User: The target is the bacterial ribonuclease VapC.

Target sequence: MSGLVLDCSVAVSWCFEDEATPETDAILERVRDEGAIVPALWHLELGNVLIQAERRGRLAAADTTQRLELISALPISADDDSPDRALRVVLTLARAQGLTTYDAAYLELAMRKGLPLASKDKALLEAAERCGVARLPD

Starting minibinder: SRAKATPAQRAERKKWIRRVARILVRMGRSGKNPENFRKLLPVFKKILRESVDLSEDEKAEILARFQ

Predicted starting complex, target first:
């Protein structure tokens, strides 16, 4: 199985030049080539970051449109949401690993799909390693 | 309603366009998953064509990298 679980923090870095790194650019190339799967909340999370950036004057609305056009052309698919999984498995994992439930949702998805997890969040990457999930960057 | 991109926003926009171009050129030259490259390139070309912040010479320079 190819692909990866994509934390919103990495996609955010693609939207802002001052957040670009060689590592997040390499993850973009890998998503283009292998695809990514994300929790259902991912699109709301990305949208929220972009609208807040607009409100702070960091992006014009036309910039948001262009970022979203390009991201929408990438092979990123959303996992189906499950309220029972969110309230039981994800919450239990969040508690065990010291994560927010939002971060634990990414980790749970990576564990369930057997895929590496791409993130900029050190705590999430450390939890992934503890749980036997391959991490990006490595 | 949007007379508005600041000089800093315009500079960021130009840098972002050039970064995306570099990534797409690498993607095209790699030959990996050409179907996804073919989906991405028209979207990027539209973004580039519609940019008011790059000169026609700058746009031509960027497009030439895909040859």
């Amino acid at each position: 199985m190819s692909g990866l679980v994509l934390d919103c923090s990495v996609a955010v870095s693609w939207c802002f030049e001052d957040e670009a790194t060689p590592e997040t650019d390499a993850i973009l190339e890998r998503v283009r080539d292998e695809g990514a799967i994300v929790p259902a909340l991912w699109h709301l999370e990305l949208g929220n970051v972009l609208i807040q950036a607009e409100r702070r004057g960091r992006l014009a609305a036309a910039d948001t449109t262009q970022r979203l056009e390009l991201i929408s052309a990438l092979p990123i698919s959303a996992d189906d949401d499950s309220p029972d999984r969110a309230l039981r498995v994800v919450l239990t994992l969040a508690r065990a690993q010291g994560l927010t439930t939002y971060d634990a949702a990414y980790l749970e998805l990576a564990m369930r799909k057997g895929l590496p997890l791409a993130s900029k969040d050190k705590a999430l990457l450390e939890a992934a390693e503890r749980c036997g999930v391959a991490r990006l960057p490595d | 309603s949007r007379a508005k991109a600041t000089p800093a926003q315009r500079a960021e926009r130009k840098k972002w366009i050039r970064r995306v171009a570099r990534i797409l050129v690498r993607m095209g030259r790699s030959g990996k998953n050409p179907e996804n490259f073919r989906k991405l390139l028209p979207v990027f070309k539209k973004i580039l064509r519609e940019s008011v912040d790059l000169s026609e010479d700058e746009k031509a320079e960027i497009l030439a990298r895909f040859q």

All structures here, and every gain, loss or tie, are computed rather than measured. How does p.Ile47Phe in the binder fare?

Advisor: It scores below the starting design, which remains the incumbent. Ile47, in the binder's second helix, rests against target Gln66. Phenylalanine also reaches target Glu69 and Leu70, but binder Val43 loses its contact with Leu70, so the ring may be crowding a neighbour.

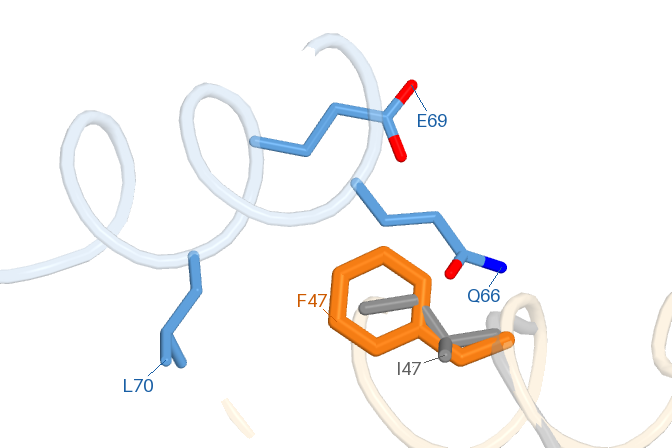
Binder p.Ile47Phe, with the old side chain gray, the new one orange, and target Gln66, Glu69 and Leu70 blue. The close-ups each come from a single predicted structure, whose polar contacts are dashed; the discussion ignores those that don't recur across predictions.

User: What about p.Ser30Trp/p.Asn36Tyr?

Advisor: Predicted binding is about the same, and the incumbent stays. Binder Ser30 and Asn36 both hydrogen-bond to target Arg32, the latter to its backbone. Those bonds disappear: Trp30 finds no lasting partner, while Tyr36 lies against target Asp33 and Pro75. A new salt bridge from binder Arg19 to target Glu17 may help compensate.

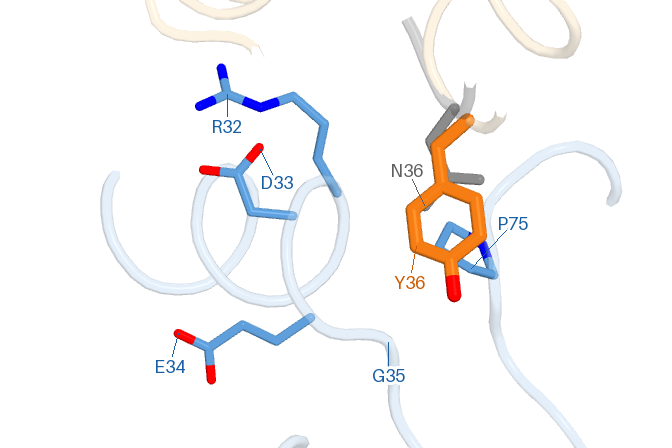
Binder p.Asn36Tyr beside target Arg32, Asp33 and Pro75.

User: And p.Met27Phe/p.Val43Lys?

Advisor: This is a better predicted binder and becomes the incumbent. In the first helix, Phe27 keeps methionine's contacts with target Leu28 and Arg32 and adds Glu29. In the second, Lys43 touches target Ala73 instead of Glu69 and Leu70. Binder Trp16 gains target Cys15, while binder Lys46 loses its salt bridge to Glu69. These mixed changes do not clearly explain the gain, and neither replacement can be credited alone.

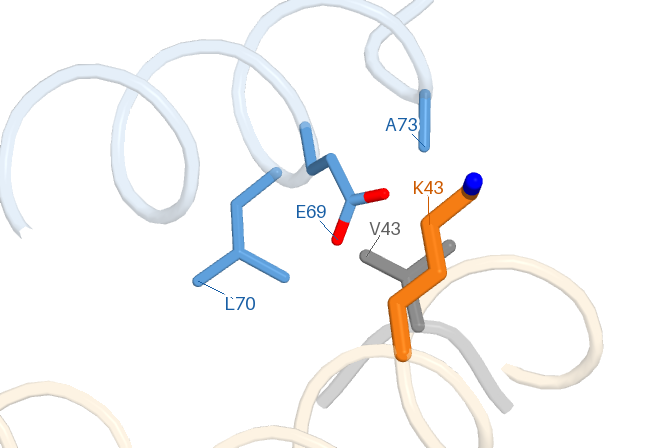
Binder p.Val43Lys with target Glu69, Leu70 and Ala73.

User: What does p.Gln9Arg/p.Glu12Leu do?

Advisor: It scores level with the incumbent and is not kept. Early in the first helix, Arg9 retains glutamine's hydrogen bond to the target backbone at Gly57 but loses the one at Leu59. Leu12 gives up glutamate's bond to the backbone of target Glu17, yet also removes a negative charge near target Asp18. Lost bonds and relieved repulsion may cancel.

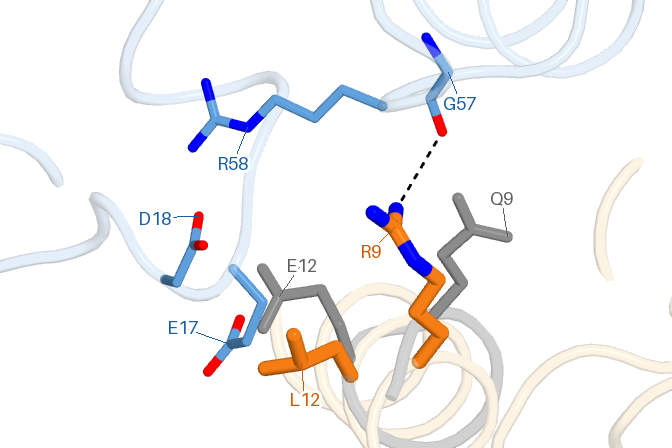
Binder p.Gln9Arg/p.Glu12Leu, with the old binder laid onto the new pose, near target Glu17, Asp18, Gly57 and Arg58.

User: How about p.Glu12Met/p.Lys15Ala?

Advisor: The modelled interaction hardly changes, so the incumbent stands. Met12 touches target Glu17 and Asp18 without glutamate's hydrogen bond, and Ala15 still meets Glu17 as lysine does. Neither original side chain appears essential.

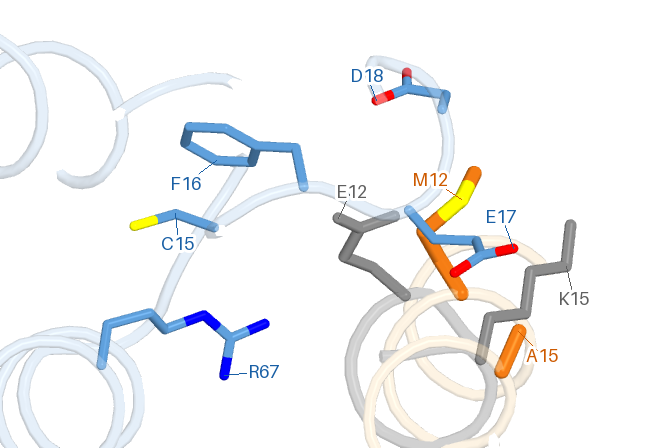
Binder p.Glu12Met/p.Lys15Ala beside target Phe16, Glu17 and Asp18.

User: What happens with p.Lys32Gly?

Advisor: It is predicted to impair binding and is dropped. Binder Lys32, in the loop between the helices, lies against target Asp33, whereas glycine only grazes target Arg32 and Asp33. The hydrogen bonds of binder Asn33 and Asn36 also switch partners. Losing a positive side chain beside an acid, and loosening the loop, are plausible costs.

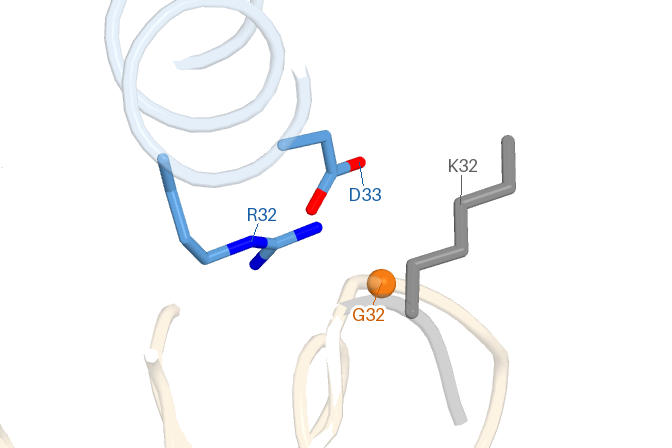
Binder p.Lys32Gly with target Arg32 and Asp33.

User: And p.Glu12Val/p.Phe27Tyr/p.Ile47Gln?

Advisor: This variant scores far below the incumbent and is discarded. In the incumbent, Glu12 bonds to the backbone of target Glu17, Phe27 covers target Leu28, Glu29 and Arg32, and Ile47 meets target Gln66 and Leu70. The variant cannot be placed reliably on the target, so its contacts are unknown. Added polarity near those leucines could be costly, but no single replacement can be blamed.

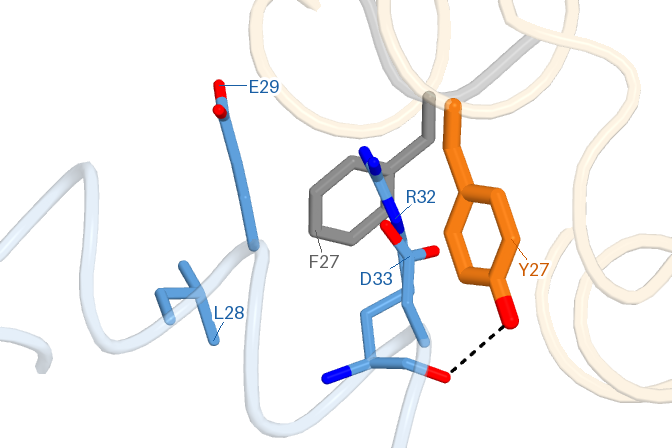
Binder p.Phe27Tyr with target Leu28, Glu29, Arg32 and Asp33.

User: How does p.Leu40Phe/p.Ile47Val compare?

Advisor: It is a poorer predicted binder, leaving the incumbent in place. Binder Leu40, in the second helix, contacts target Leu70 and Ala73; phenylalanine shifts to Ala73 and Leu74. Val47 keeps isoleucine's partners with a smaller side chain, and binder Gln9 loses target Leu59 and Ala60. A looser fit around Leu70 may contribute, though the two replacements are not separated.

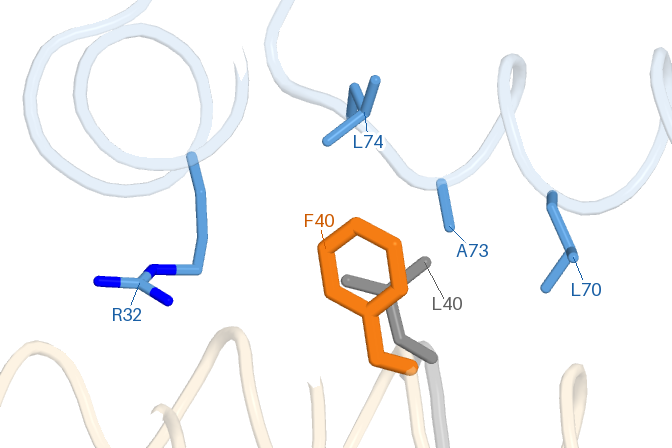
Binder p.Leu40Phe near target Leu70, Ala73 and Leu74.

User: What about p.Lys14Arg/p.Val20Met/p.Lys43Val?

Advisor: The modelled interaction gets stronger, and all three replacements pass into the new incumbent. Binder Val20, in the first helix, touches only target Leu70, while the longer methionine spans Leu28 and Leu70. Val43 keeps target Ala73 and regains Glu69 and Leu70. Position 14 has no persistent target contact with either side chain. Fuller coverage of the hydrophobic surface is a reasonable explanation for the combined gain.

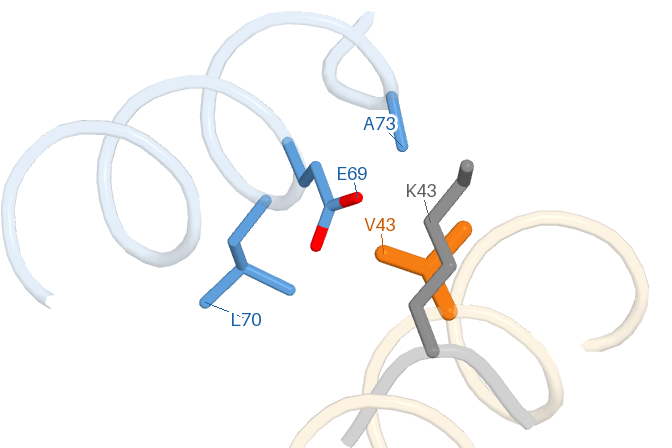
Binder p.Lys43Val with target Glu69, Leu70 and Ala73.

User: What does p.Phe27Met do?

Advisor: It is predicted to improve binding greatly and becomes the incumbent. In this background Phe27 contacts only target Arg32, whereas methionine reaches Leu28, Glu29 and Arg32. Binder Ile23 and Arg26 also settle against Glu29, and binder Glu50 no longer sits close to the like-charged target Glu69. Since phenylalanine belongs to an earlier improved variant, the preference may depend on its neighbours, with a flexible chain fitting better once Met20 also touches Leu28.

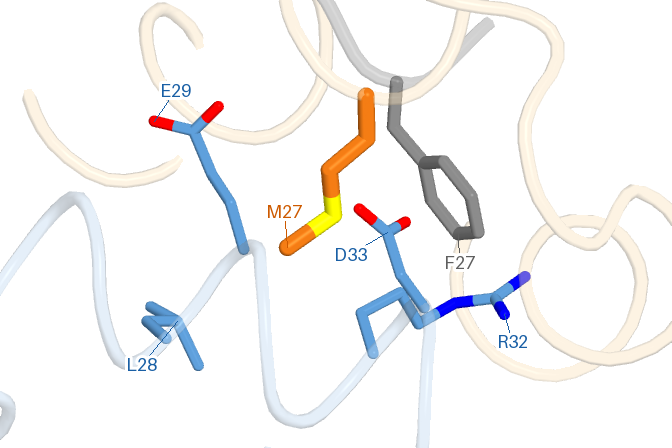
Binder p.Phe27Met with target Leu28, Glu29, Arg32 and Asp33.

User: And p.Arg13Asn/p.Ile47Phe?

Advisor: The pair is predicted to destabilize the complex and is not kept. Binder Arg13, in the first helix, forms a salt bridge with target Asp63. Asparagine still touches Asp63 and hydrogen-bonds to target Arg67, but the charge pairing is gone. Phe47 again spreads from target Gln66 onto Glu69 and Leu70. That replacement is unfavorable alone in the starting design, so the cost of Asn13 is uncertain.

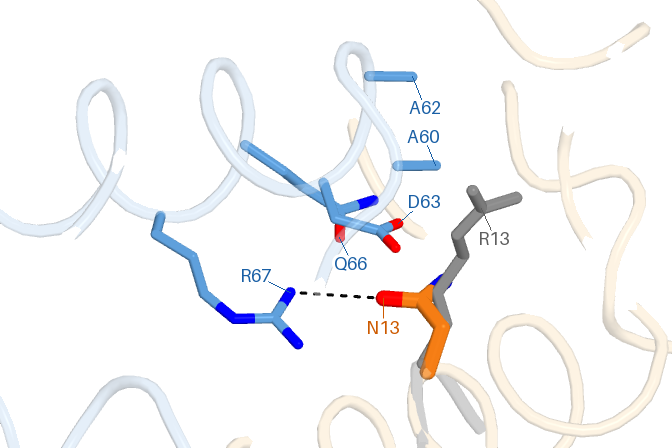
Binder p.Arg13Asn near target Asp63, Gln66 and Arg67.

User: How does p.Met27Ile/p.Arg38Tyr fare?

Advisor: It is a much poorer predicted binder, and the incumbent holds. Ile27 keeps target Glu29 and Arg32, adding a hydrogen bond from its backbone to Arg32, but loses Leu28. Binder Ile23 also loses Glu29. Position 38, in the second helix, has no regular target partner before or after. This suggests that branched isoleucine fits less well than methionine, although an indirect effect of Tyr38 remains possible.

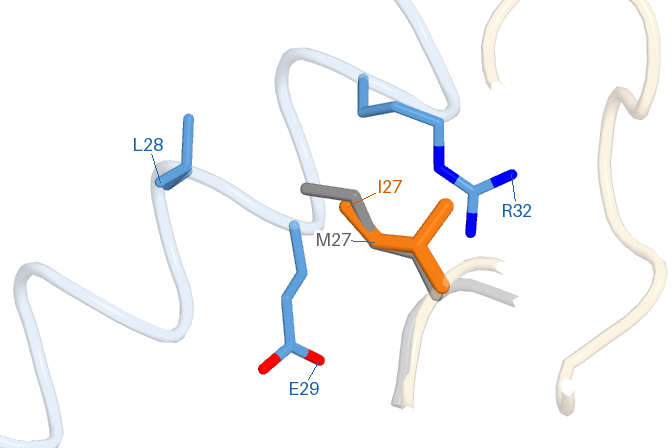
Binder p.Met27Ile with target Leu28, Glu29 and Arg32.

User: What about p.Glu12Asp?

Advisor: Predicted binding is essentially unchanged, so Glu12 stays. The shorter acid still touches target Glu17 but trades the hydrogen bond to its backbone for a salt bridge with target Arg67, apparently an even exchange.

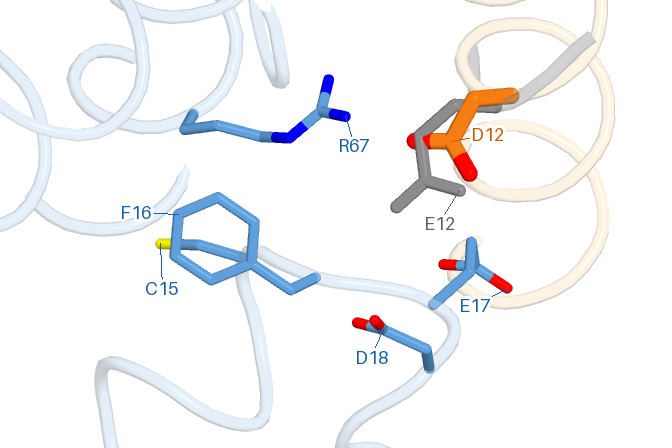
Binder p.Glu12Asp near target Glu17, Asp18 and Arg67.

User: And p.Phe37Gln?

Advisor: The modelled interaction gets weaker, and Phe37 is retained. Its ring, in the binder's second helix, rests on target Arg32, while glutamine makes no lasting target contact. Binder Met27 also loses target Leu28 and Glu29, and binder Arg26 loses packing against Glu29. The ring may therefore support the neighbouring helix as well as touching the target.

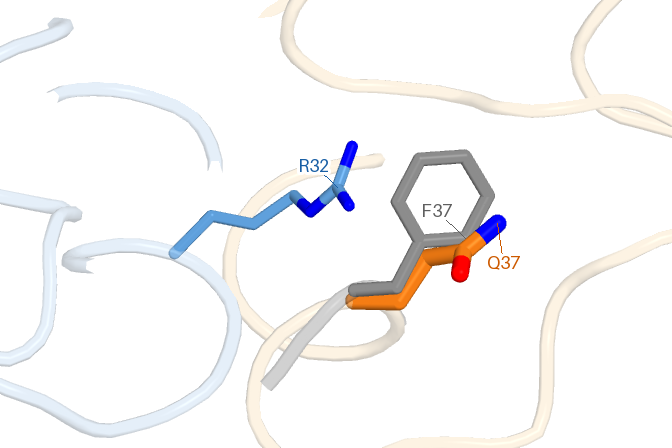
Binder p.Phe37Gln beside target Arg32.

User: What happens with p.Lys32Arg/p.Phe37Tyr?

Advisor: It roughly ties with the incumbent and is not adopted. The binder's new arginine lies against target Asp33 as lysine does, and its backbone hydrogen-bonds to target Arg32. Tyr37 preserves the ring contact with that same target arginine. Keeping both the positive charge and the aromatic ring probably explains the tolerance.

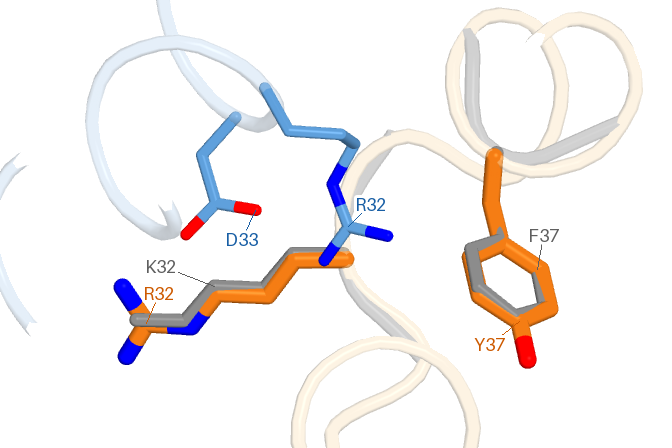
Binder p.Lys32Arg/p.Phe37Tyr with target Arg32 and Asp33.

User: How about p.Lys15Gln/p.Arg38Leu/p.Lys46Arg?

Advisor: The predicted effect is neutral, and the incumbent remains. Gln15 keeps the contact with target Glu17, position 38 still lacks a steady partner, and Arg46 preserves the salt bridge to target Glu69. Binder Gln9 and Glu12 pick up target Arg58 without evident benefit.

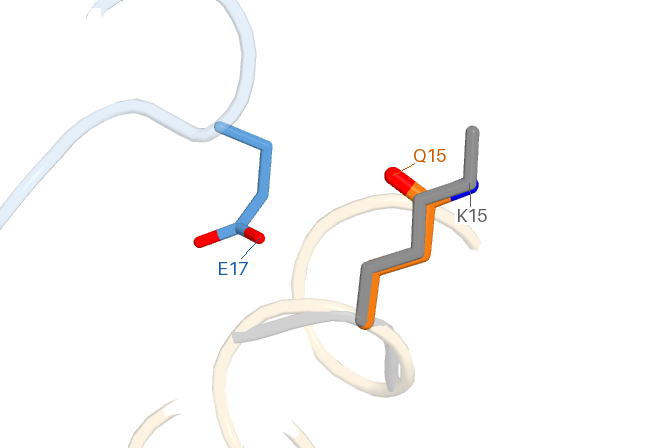
Binder p.Lys15Gln beside target Glu17.

User: Which design ranks highest overall, and what does this target want from a binder?

Advisor: The incumbent produced by p.Phe27Met ranks highest, scoring far above the start with a confidently predicted interface.

Its sequence: SRAKATPAQRAERRKWIRRMARILVRMGRSGKNPENFRKLLPVFKKILRESVDLSEDEKAEILARFQ

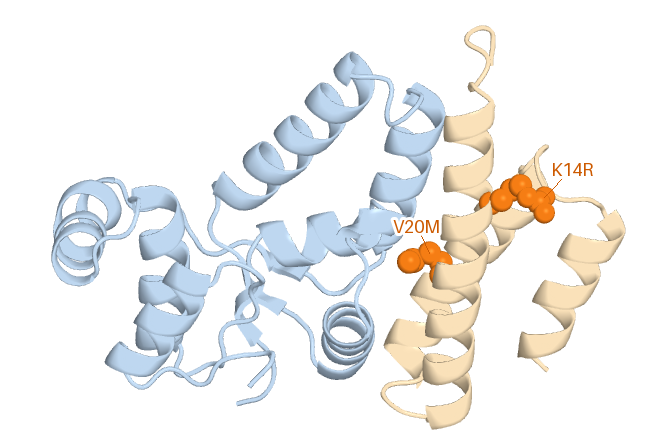
The whole final complex, with the target pale blue, the binder pale orange, and side chains that differ from the start as orange spheres.

Positions 27 and 43 return to their starting residues, so the net change is p.Lys14Arg/p.Val20Met. Met20 is the likelier contributor because it touches the target, though no variant isolates it.

The predictions favor a hydrophobic centre over target Leu28 and Leu70, with flexible methionines at binder positions 20 and 27 and aliphatic Ile23, Leu40, Val43 and Ile47 alongside. Binder Trp16 and Arg19 make extensive contacts, including hydrogen bonds to the target backbone, but are never varied. An aromatic ring at position 37 suits target Arg32.

Around that centre, the predictions favor positive side chains facing target acids: binder Arg13 with Asp63, Arg19 with Glu17 and Asp25, Arg26 with Glu29, and lysine or arginine at 32 and 46 with Asp33 and Glu69, respectively. Binder positions 12 and 15 accept several side chains.

They disfavor glycine at 32, glutamine at 37, phenylalanine at 47 and, in the Met20 background, phenylalanine at 27. Isoleucine or tyrosine at 27 and phenylalanine at 40 also warrant caution, although each appears only alongside other replacements.